Side-chain replacements in an antibody against acyl carrier protein

The target was a bacterial acyl carrier protein: MTNEEIIEKIRTTLAEEFEVDVETIQPDAPLIETLEMDSLDFVDMVVLIEQNFGFTVNGNDFVNIKTFQDFYDFIIEHLDKPNDGMEG

The starting antibody Fv, numbered sequentially along each chain, was: VH: EVQLVESGGGLVKPGGSLRLSCAASGFTFSSYLMHWVRQTPEKRLEWVATIDNLFFVSYFPDSVKGRFTISRDNAKNSLYLQMNSLRAEDTAVYYCARFYPDYADYGSHYMDVWGQGTTVTVSS VL: DIVMTQTPLSLSVTPGQPASISCKSSQRLEGPSGLDRLNWYLQKPGQSPQLLIYYASNRYSGVPDRFSGSGSGTDFTLKISRVEAEDVGVYYCMQHRRRPYTFGGGTKVEIK

A model of the two together, with the target as the first chain:
């Protein structure tokens, strides 16, 4: 997936799960406030990330994520890690 | 033994203020999301406030937003509810409650421990 | 807000007979994992609420097996297979899918 496809997948998934207007999900918008998240919603986010991207996060990963752009950068960074070093 | 003990309730006139406290023991308080829930004289249960332990945010229903503030002191194992601009409809028994944390098990989120309650009466 | 509609308002039950309590939500309660974010509580006379059932169907530790929860999505049921005197009180369902977290109006269970 391209970075643009990853970002759009994140935007639509979050809009559906948290029942917010996808237009409020802008790169510089604050993540926690826009989605009205608390630590219970973190569990939902962990499940969503694992289902859609195949890796697990924890609460410490979110301490430095303030905006949606921070979140996209976080997801993309984890997806760039090679699994086996062999390109098929 | 896990315990939550509320205090600070009493009689107050409309427009007045009260501060409720909840003393926690028997568990790692800083690992839990905490709530205040109230029970009206009609026995209805109403969620009043949440303060989380990860994002340092708090949430309230519209009925109390702007009038109530929730805080916690993890060093003292204590939860607080500051209630300002009190109204007759705020008359209730106020409970603090712990959500069972299950950040490692995605299947378990529930208010499993409630305190015994403290009574707030708002009356002229 | 998610409205939780609980029926009946009260039950008068002969000891040993079954009881069934309905809870309906105005929105679906399953989260991303597929689990329904619906709990059942009992408040016995003079006591604070105590957890009976979490995630619609799981009995909390120490809860007798005569209590069972079922349902999914928007329709949930609490059943007591044989009501005992100690089961008297008010039963509440609660959703924690969306803030504001909301409770049903309660069902008072009495022995007749």
């Amino acid at each position: 997936m391209t970075n643009e496809e990853i970002i759009e997948k994140i935007r639509t998934t979050l809009a559906e799960e948290f029942e917010v207007d996808v237009e409020t999900i802008q790169p510089d918008a604050p993540l926690i406030e826009t989605l009205e998240m608390d630590s219970l919603d973190f569990v939902d986010m962990v499940v969503l990330i694992e289902q859609n991207f195949g890796f697990t996060v924890n609460g410490n990963d979110f301490v430095n994520i303030k905006t949606f752009q921070d979140f996209y950068d976080f997801i993309i960074e984890h997806l760039d890690k090679p699994n086996d070093g062999m390109e098929g | 033994e896990v315990q939550l003990v509320e205090s600070g309730g009493g009689l107050v006139k409309p427009g007045g203020s009260l501060r409720l406290s909840c003393a926690a023991s028997g568990f790692t308080f800083s690992s839990y999301l905490m709530h205040w829930v109230r029970q009206t004289p009609e026995k209805r249960l109403e969620w009043v406030a949440t303060i989380d332990n990860l994002f340092f945010v708090s949430y309230f229903p519209d009925s109390v937003k702007g009038r109530f503030t929730i805080s916690r002191d993890n060093a003292k194992n204590s939860l607080y509810l500051q209630m300002n601009s009190l109204r007759a409809e705020d008359t209730a028994v106020y409970y603090c409650a712990r959500f069972y944390p299950d950040y490692a098990d995605y299947g378990s989120h529930y208010m499993d421990v409630w305190g015994q309650g403290t009574t707030v009466t708002v009356s002229s | 807000d998610i409205v939780m509609t609980q029926t009946p308002l009260s039950l008068s039950v002969t000891p040993g007979q079954p009881a069934s309590i309905s809870c309906k939500s105005s929105q679906r309660l399953e989260g991303p994992s597929g689990l329904d974010r619906l709990n059942w509580y009992l408040q016995k006379p003079g006591q604070s609420p105590q957890l009976l059932i979490y995630y619609a169907s799981n009995r909390y530790s120490g809860v007798p097996d005569r209590f069972s929860g079922s349902g999914s999505g928007t329709d949930f049921t609490l059943k007591i297979s044989r009501v005992e005197a100690e089961d008297v009180g008010v039963y509440y369902c609660m959703q924690h899918r969306r803030r504001p977290y909301t409770f049903g109006g309660g069902t008072k269970v009495e022995i007749k």

All structures and binding effects described here, however plausible, were computed and not measured.

The first design carried heavy-chain P101L, in CDR-H3, and ranked higher than the starting antibody. The proline had made no lasting contact with the target, whereas the leucine lay against target S39 and L40. A longer nonpolar side chain probably helped by covering more of the greasy surface of L40. This design became the baseline, the one on which further replacements were made and against which they were judged.

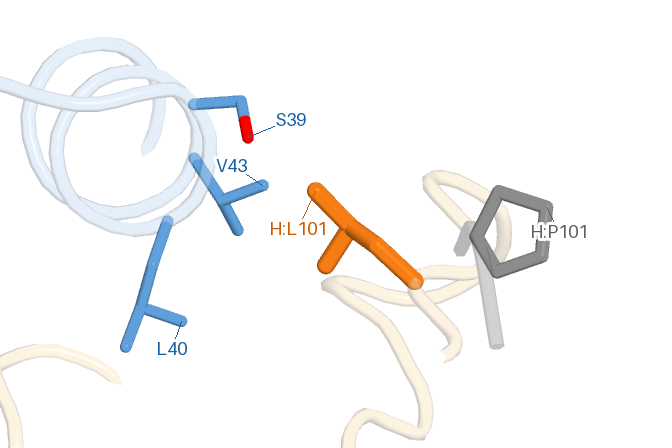
Heavy-chain P101L is shown with target S39, L40 and V43, with the old side chain in gray, the new one in orange and the target residues in blue. Only one of the repeated predictions is pictured each time, with dashes for its possible hydrogen bonds; the description keeps to bonds found in a majority of the models.

With heavy-chain D52N, in CDR-H2, predicted affinity decreased sharply. The aspartate had rested against target D38 and S39, hydrogen bonding to both the backbone and the side chain of S39. The asparagine design could not be placed reliably on the target, so its contacts were unknown. Asparagine is about the same size but lacks the charge and swaps a hydrogen-bond acceptor for a donor, which may have spoiled the fit to S39. The aspartate stayed.

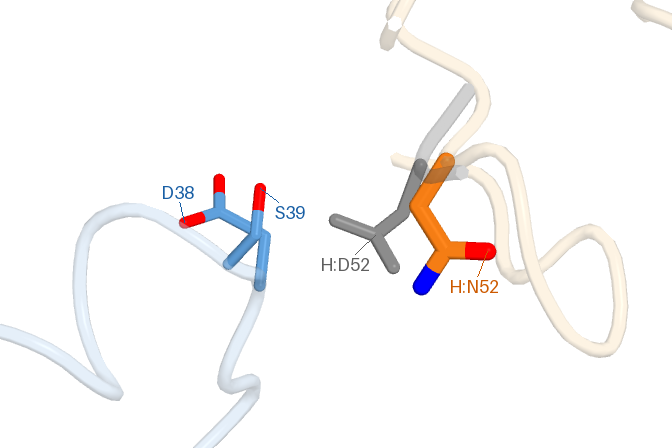
Heavy-chain D52N is laid onto the earlier design's pose, beside target D38 and S39.

Heavy-chain Y103W, in CDR-H3, came out about level with the baseline. The tyrosine had touched target V43, and the larger tryptophan extended this to target F42 and G59, while heavy-chain L101 lost its contact with target S39. The gain and the loss may have cancelled out, and the replacement was not kept.

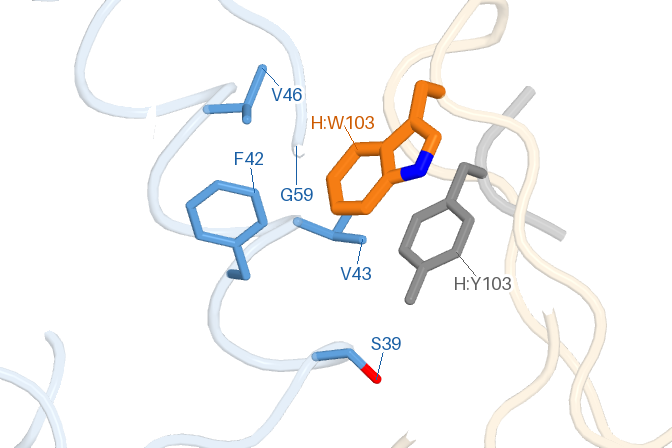
Heavy-chain Y103W is shown among target S39, F42, V43, V46 and G59.

The next design, light-chain H96Y in CDR-L3, came out far ahead in the prediction. The histidine had had no consistent partner on the target, but the tyrosine reached target L40. Its longer aromatic side chain plausibly helped to bury that leucine from the light-chain side. As with heavy-chain P101L, a previously idle position had gained a contact with L40, and the replacement joined the baseline.

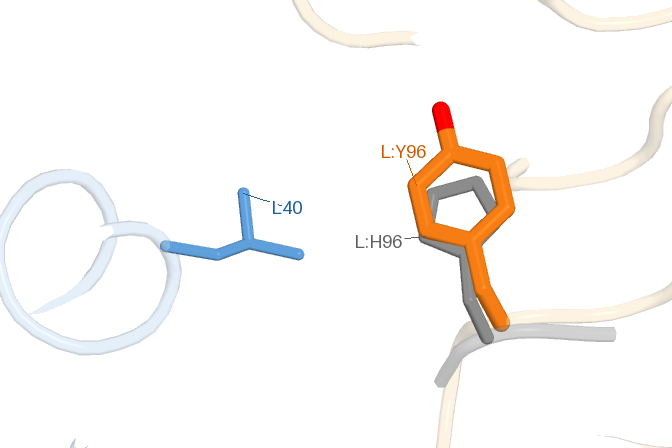
Light-chain H96Y is shown next to target L40.

Light-chain R37Y, in CDR-L1, left predicted affinity essentially unchanged. The arginine had formed a salt bridge with target D44 and leaned on target L40. The tyrosine gave up both, instead lying against D44 and hydrogen bonding to it. A neutral donor with a ring apparently served this acidic residue about as well as a positive charge did. The baseline remained as it was.

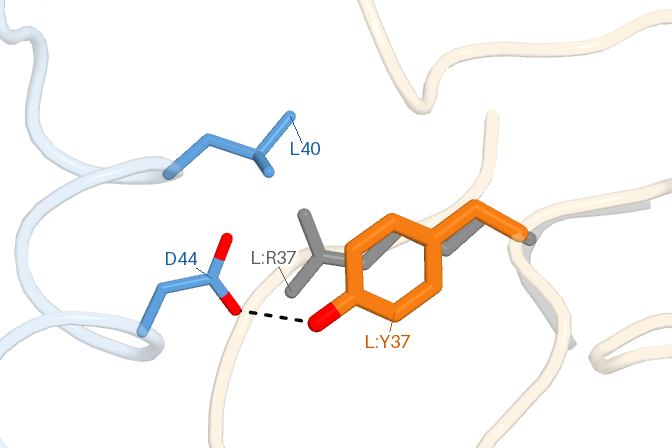
Light-chain R37Y is shown with target L40 and D44.

A design combining heavy-chain F99I and Y103R, both in CDR-H3, with light-chain P32N in CDR-L1 ranked lower. The isoleucine lost the contact that the phenylalanine had made with target L40. The arginine lay along target F42 and V43, whereas the tyrosine in this baseline had touched target S39. The asparagine kept the proline's contacts with target V47, L48 and Q51, but exchanged packing on target E17 and D44 for hydrogen bonds. Heavy-chain N53 also lost its hydrogen bond to S39. Poorer coverage of S39 and L40 was a plausible cause, although no single replacement could be blamed, and none was kept.

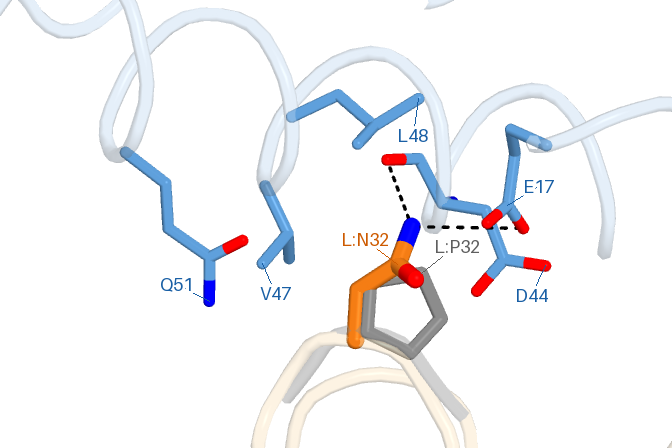
Light-chain P32N is shown with target E17, D44, V47, L48 and Q51.

Another combination joined heavy-chain F99H and A104S, both in CDR-H3, with light-chain R37Y, and predicted affinity increased. The histidine kept a ring against target L40, the serine grazed target N58 where the alanine had made no stable contact, and the tyrosine again hydrogen bonded to target D44 in place of the salt bridge. Other residues shifted too: heavy-chain L33 gained contact with L40 as light-chain Y96 lost it, and heavy-chain Y103 reached target G59 and hydrogen bonded to the backbone of target S39. Since R37Y alone had made little difference, the gain probably involved one or both heavy-chain replacements, perhaps acting together with it. All three were carried into the baseline.

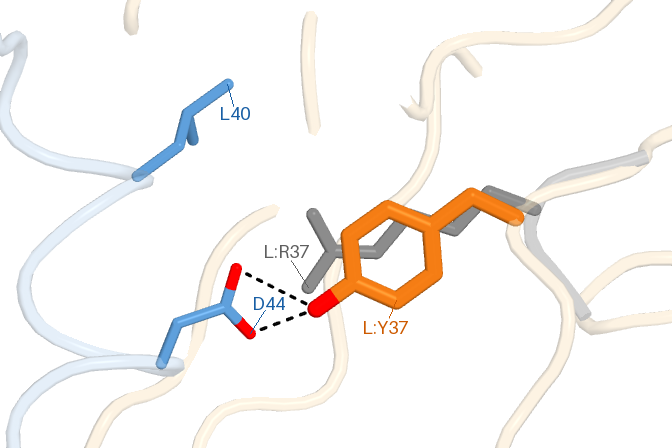
Light-chain R37Y, from the combined design, is shown beside target L40 and D44.

Heavy-chain S104Y ranked about the same as this new baseline. The serine had only brushed target N58, and the tyrosine did no more than that at target G59. Heavy-chain Y106 picked up contacts with target F42, V43 and G59, while heavy-chain Y103 let go of V43, G59 and the backbone of target S39. The added bulk seemed to redistribute contacts within the loop without a net benefit, so the serine remained.

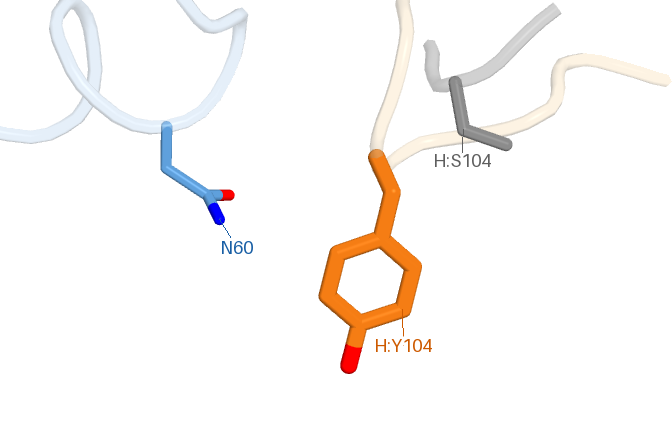
Heavy-chain S104Y is shown near target N60, with the old binder laid onto the new pose.

Heavy-chain D52Q and Y103D, made together with light-chain Y37S, came out far behind in the prediction. In the baseline, both heavy-chain residues had hydrogen bonded to target S39, with Y103 also covering target F42, V43, G59 and N60, and light-chain Y37 had engaged target D44. No dependable structure of the new complex emerged. The design removed two aromatic rings, put an acid near a nonpolar patch and altered an aspartate that had already proved sensitive. Any of these could have contributed, and all were discarded.

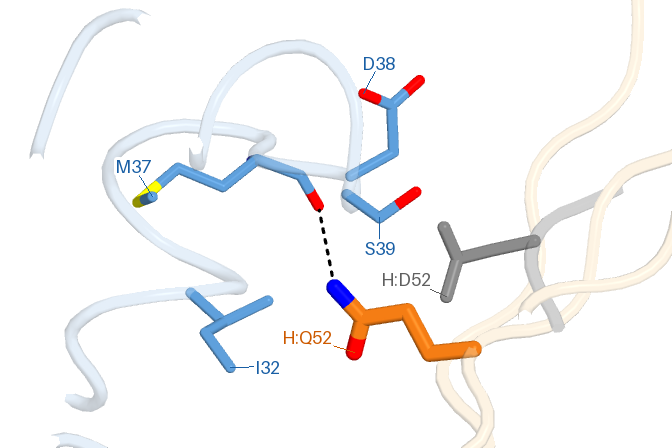
Heavy-chain D52Q is shown with target I32, M37, D38 and S39.

Predicted affinity decreased steeply when heavy-chain Y106P and S108T, in CDR-H3, were combined with light-chain S33K in CDR-L1. The proline lost the tyrosine's glancing contacts with target V43 and E50, the threonine just reached V43 where the serine had had no regular partner, and the lysine touched target V47 as its predecessor had. These small changes hardly explained the result. However, heavy-chain Y103 lost its hold on target G59 and the backbone of target S39, and heavy-chain D105 came close to the like-charged target E50. The CDR-H3 loop may have been reshaped, possibly by the rigid proline, though the combination could not establish that. The baseline was retained.

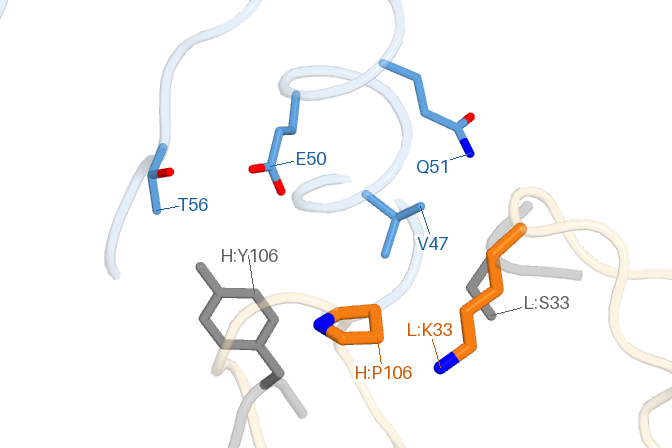
Light-chain S33K and heavy-chain Y106P are shown with target V47, E50, Q51 and T56.

The design with heavy-chain L33F, in CDR-H1, ranked far lower. The leucine had sat against target D38 and L40, and the phenylalanine touched both of these and target S39 as well. Elsewhere, light-chain R97 gained a salt bridge to target D44, heavy-chain D52 no longer had its charge close to D38, and heavy-chain Y103 lost target V43. The contacts did not account for so large a drop. The wider, stiffer ring may have crowded a site that leucine already filled, and the leucine was kept.

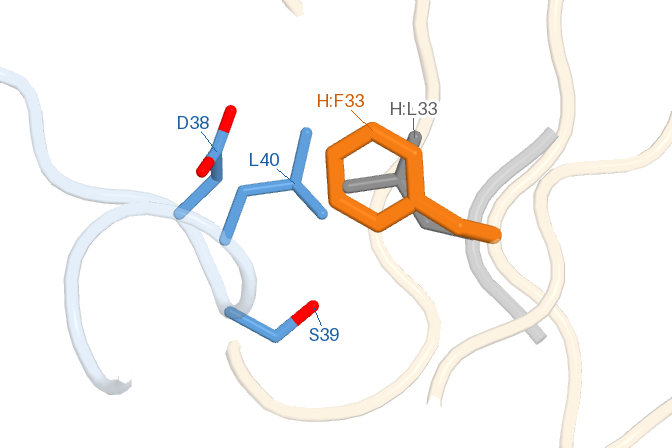
Heavy-chain L33F is shown against target D38, S39 and L40.

Light-chain P32H came out behind in the prediction. Like the proline, the histidine touched target E17, D44, V47 and L48 and hydrogen bonded through its backbone to target Q51, and it added a hydrogen bond to E17. A polar group must shed water to form such a bond, so the net gain can be small. Proline's compact nonpolar ring and restrained backbone probably suited this helical surface better, a reading that also fitted the earlier design containing P32N. The proline stayed.

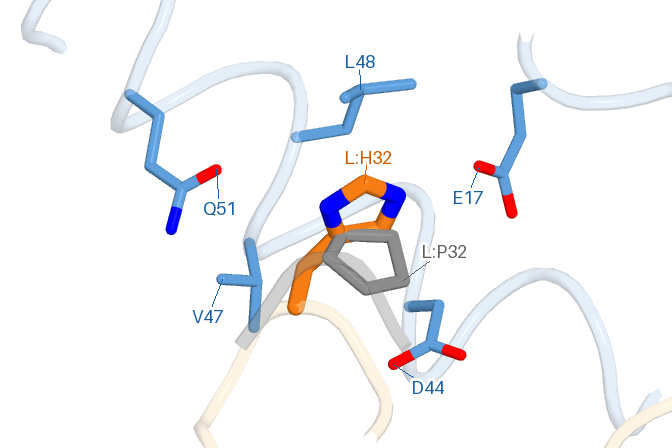
Light-chain P32H is shown among target E17, D44, V47, L48 and Q51.

With heavy-chain H99M, predicted affinity decreased. Methionine touched target L40 just as histidine had. Heavy-chain Y106 gained a contact with target V46 and a hydrogen bond to target E50, while heavy-chain Y103 lost target G59. These changes offered no clear explanation, but a flexible chain may have supported the loop less well than a flat ring. The replacement was dropped.

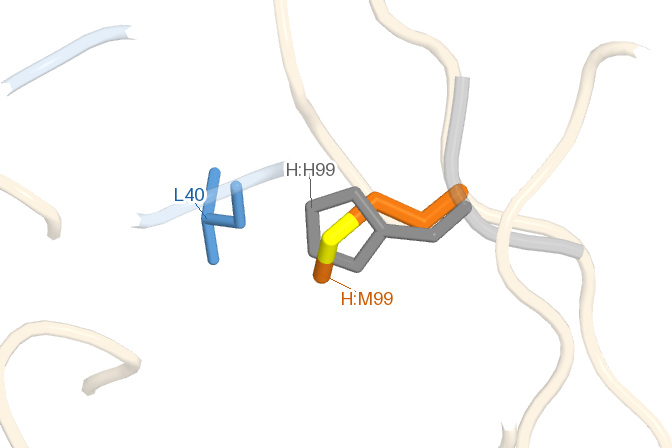
Heavy-chain H99M is shown beside target L40.

Heavy-chain H99L, at the same position, ranked far lower than the baseline. Leucine also reached target L40, but heavy-chain L33 lost that residue and heavy-chain D52 lost its hydrogen bond to the side chain of target S39. New contacts from heavy-chain Y59 to target D38 and from light-chain R97 to target D44 evidently did not compensate. Together with the methionine design and the combination containing isoleucine, this suggested that a ring's shape mattered more here than hydrophobicity. The histidine was retained.

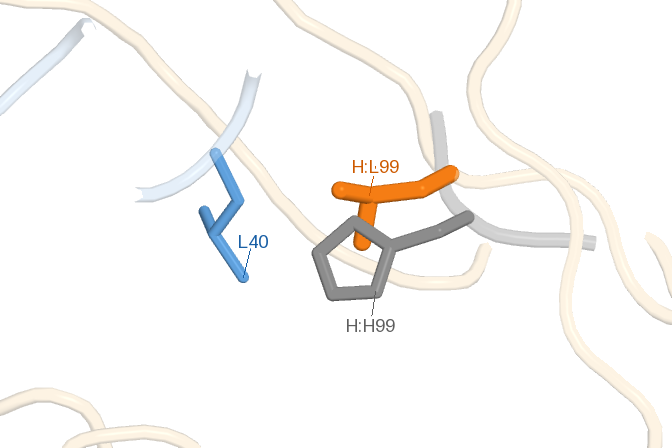
Heavy-chain H99L is shown beside target L40.

Light-chain R99H, in CDR-L3, came out far behind in the prediction. The arginine had formed a salt bridge with target D38 and a hydrogen bond to the backbone of target E36, whereas the histidine scarcely reached D38. Heavy-chain D52 and F55 also lost their packing against target S39. Being shorter and mostly uncharged, histidine probably could neither span the gap nor balance the acidic D38. The arginine stayed.

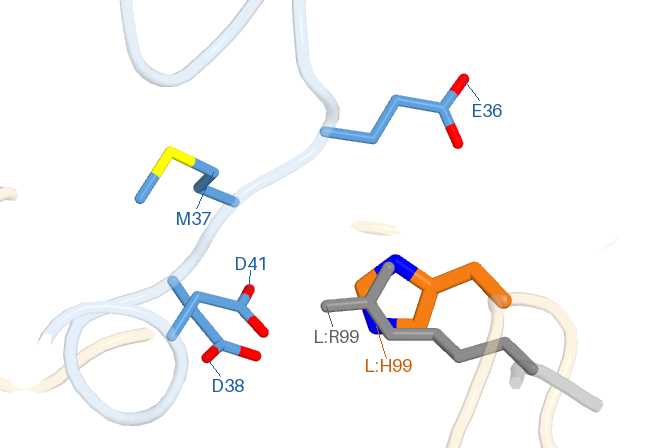
Light-chain R99H is shown with target E36, M37, D38 and D41.

The best design overall carried heavy-chain F99H, P101L and A104S with light-chain R37Y and H96Y. It ranked far higher than the starting antibody, and its interface was predicted with confidence.

Its sequence was: VH: EVQLVESGGGLVKPGGSLRLSCAASGFTFSSYLMHWVRQTPEKRLEWVATIDNLFFVSYFPDSVKGRFTISRDNAKNSLYLQMNSLRAEDTAVYYCARHYLDYSDYGSHYMDVWGQGTTVTVSS VL: DIVMTQTPLSLSVTPGQPASISCKSSQRLEGPSGLDYLNWYLQKPGQSPQLLIYYASNRYSGVPDRFSGSGSGTDFTLKISRVEAEDVGVYYCMQYRRRPYTFGGGTKVEIK

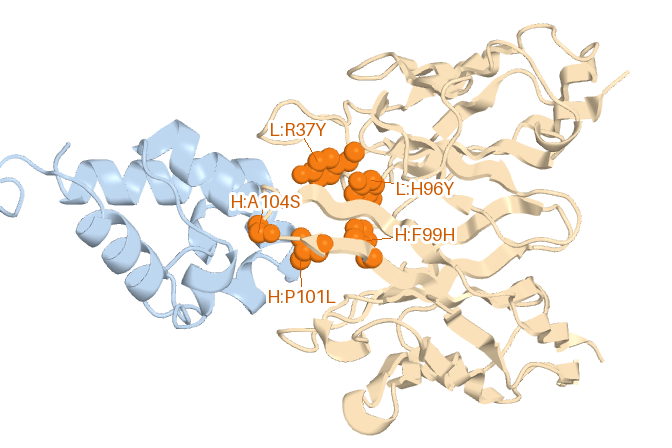
The whole final complex is shown with the target in pale blue, the binder in pale orange and the side chains that differ from the start as orange spheres.

Taken together, the predictions favored a binder that closely enclosed target D38, S39 and L40. Target D38 was best met by the long, positive light-chain R99, and target S39 by hydrogen bonds from heavy-chain D52, supported by heavy-chain N53 and Y103. Around target L40, the preferred residues were leucines at heavy-chain 33 and 101 and a ring at heavy-chain 99, histidine in the best design. Tyrosine was strongly favored at light-chain 96, although its contact with L40 did not persist in the final model.

Beyond that core, the predictions preferred proline at light-chain 32, against target V47 and L48, while light-chain R97 and R98, which were never varied, paired with target E17 and E19. There was more freedom at light-chain 37 (arginine or tyrosine), heavy-chain 103 (tyrosine or tryptophan) and heavy-chain 104 (serine or tyrosine). The predictions argued against removing the charge of heavy-chain D52 or light-chain R99, enlarging heavy-chain L33 to phenylalanine, placing an aliphatic chain at heavy-chain 99, or trading light-chain P32 for a polar residue, even where the replacement brought additional contacts.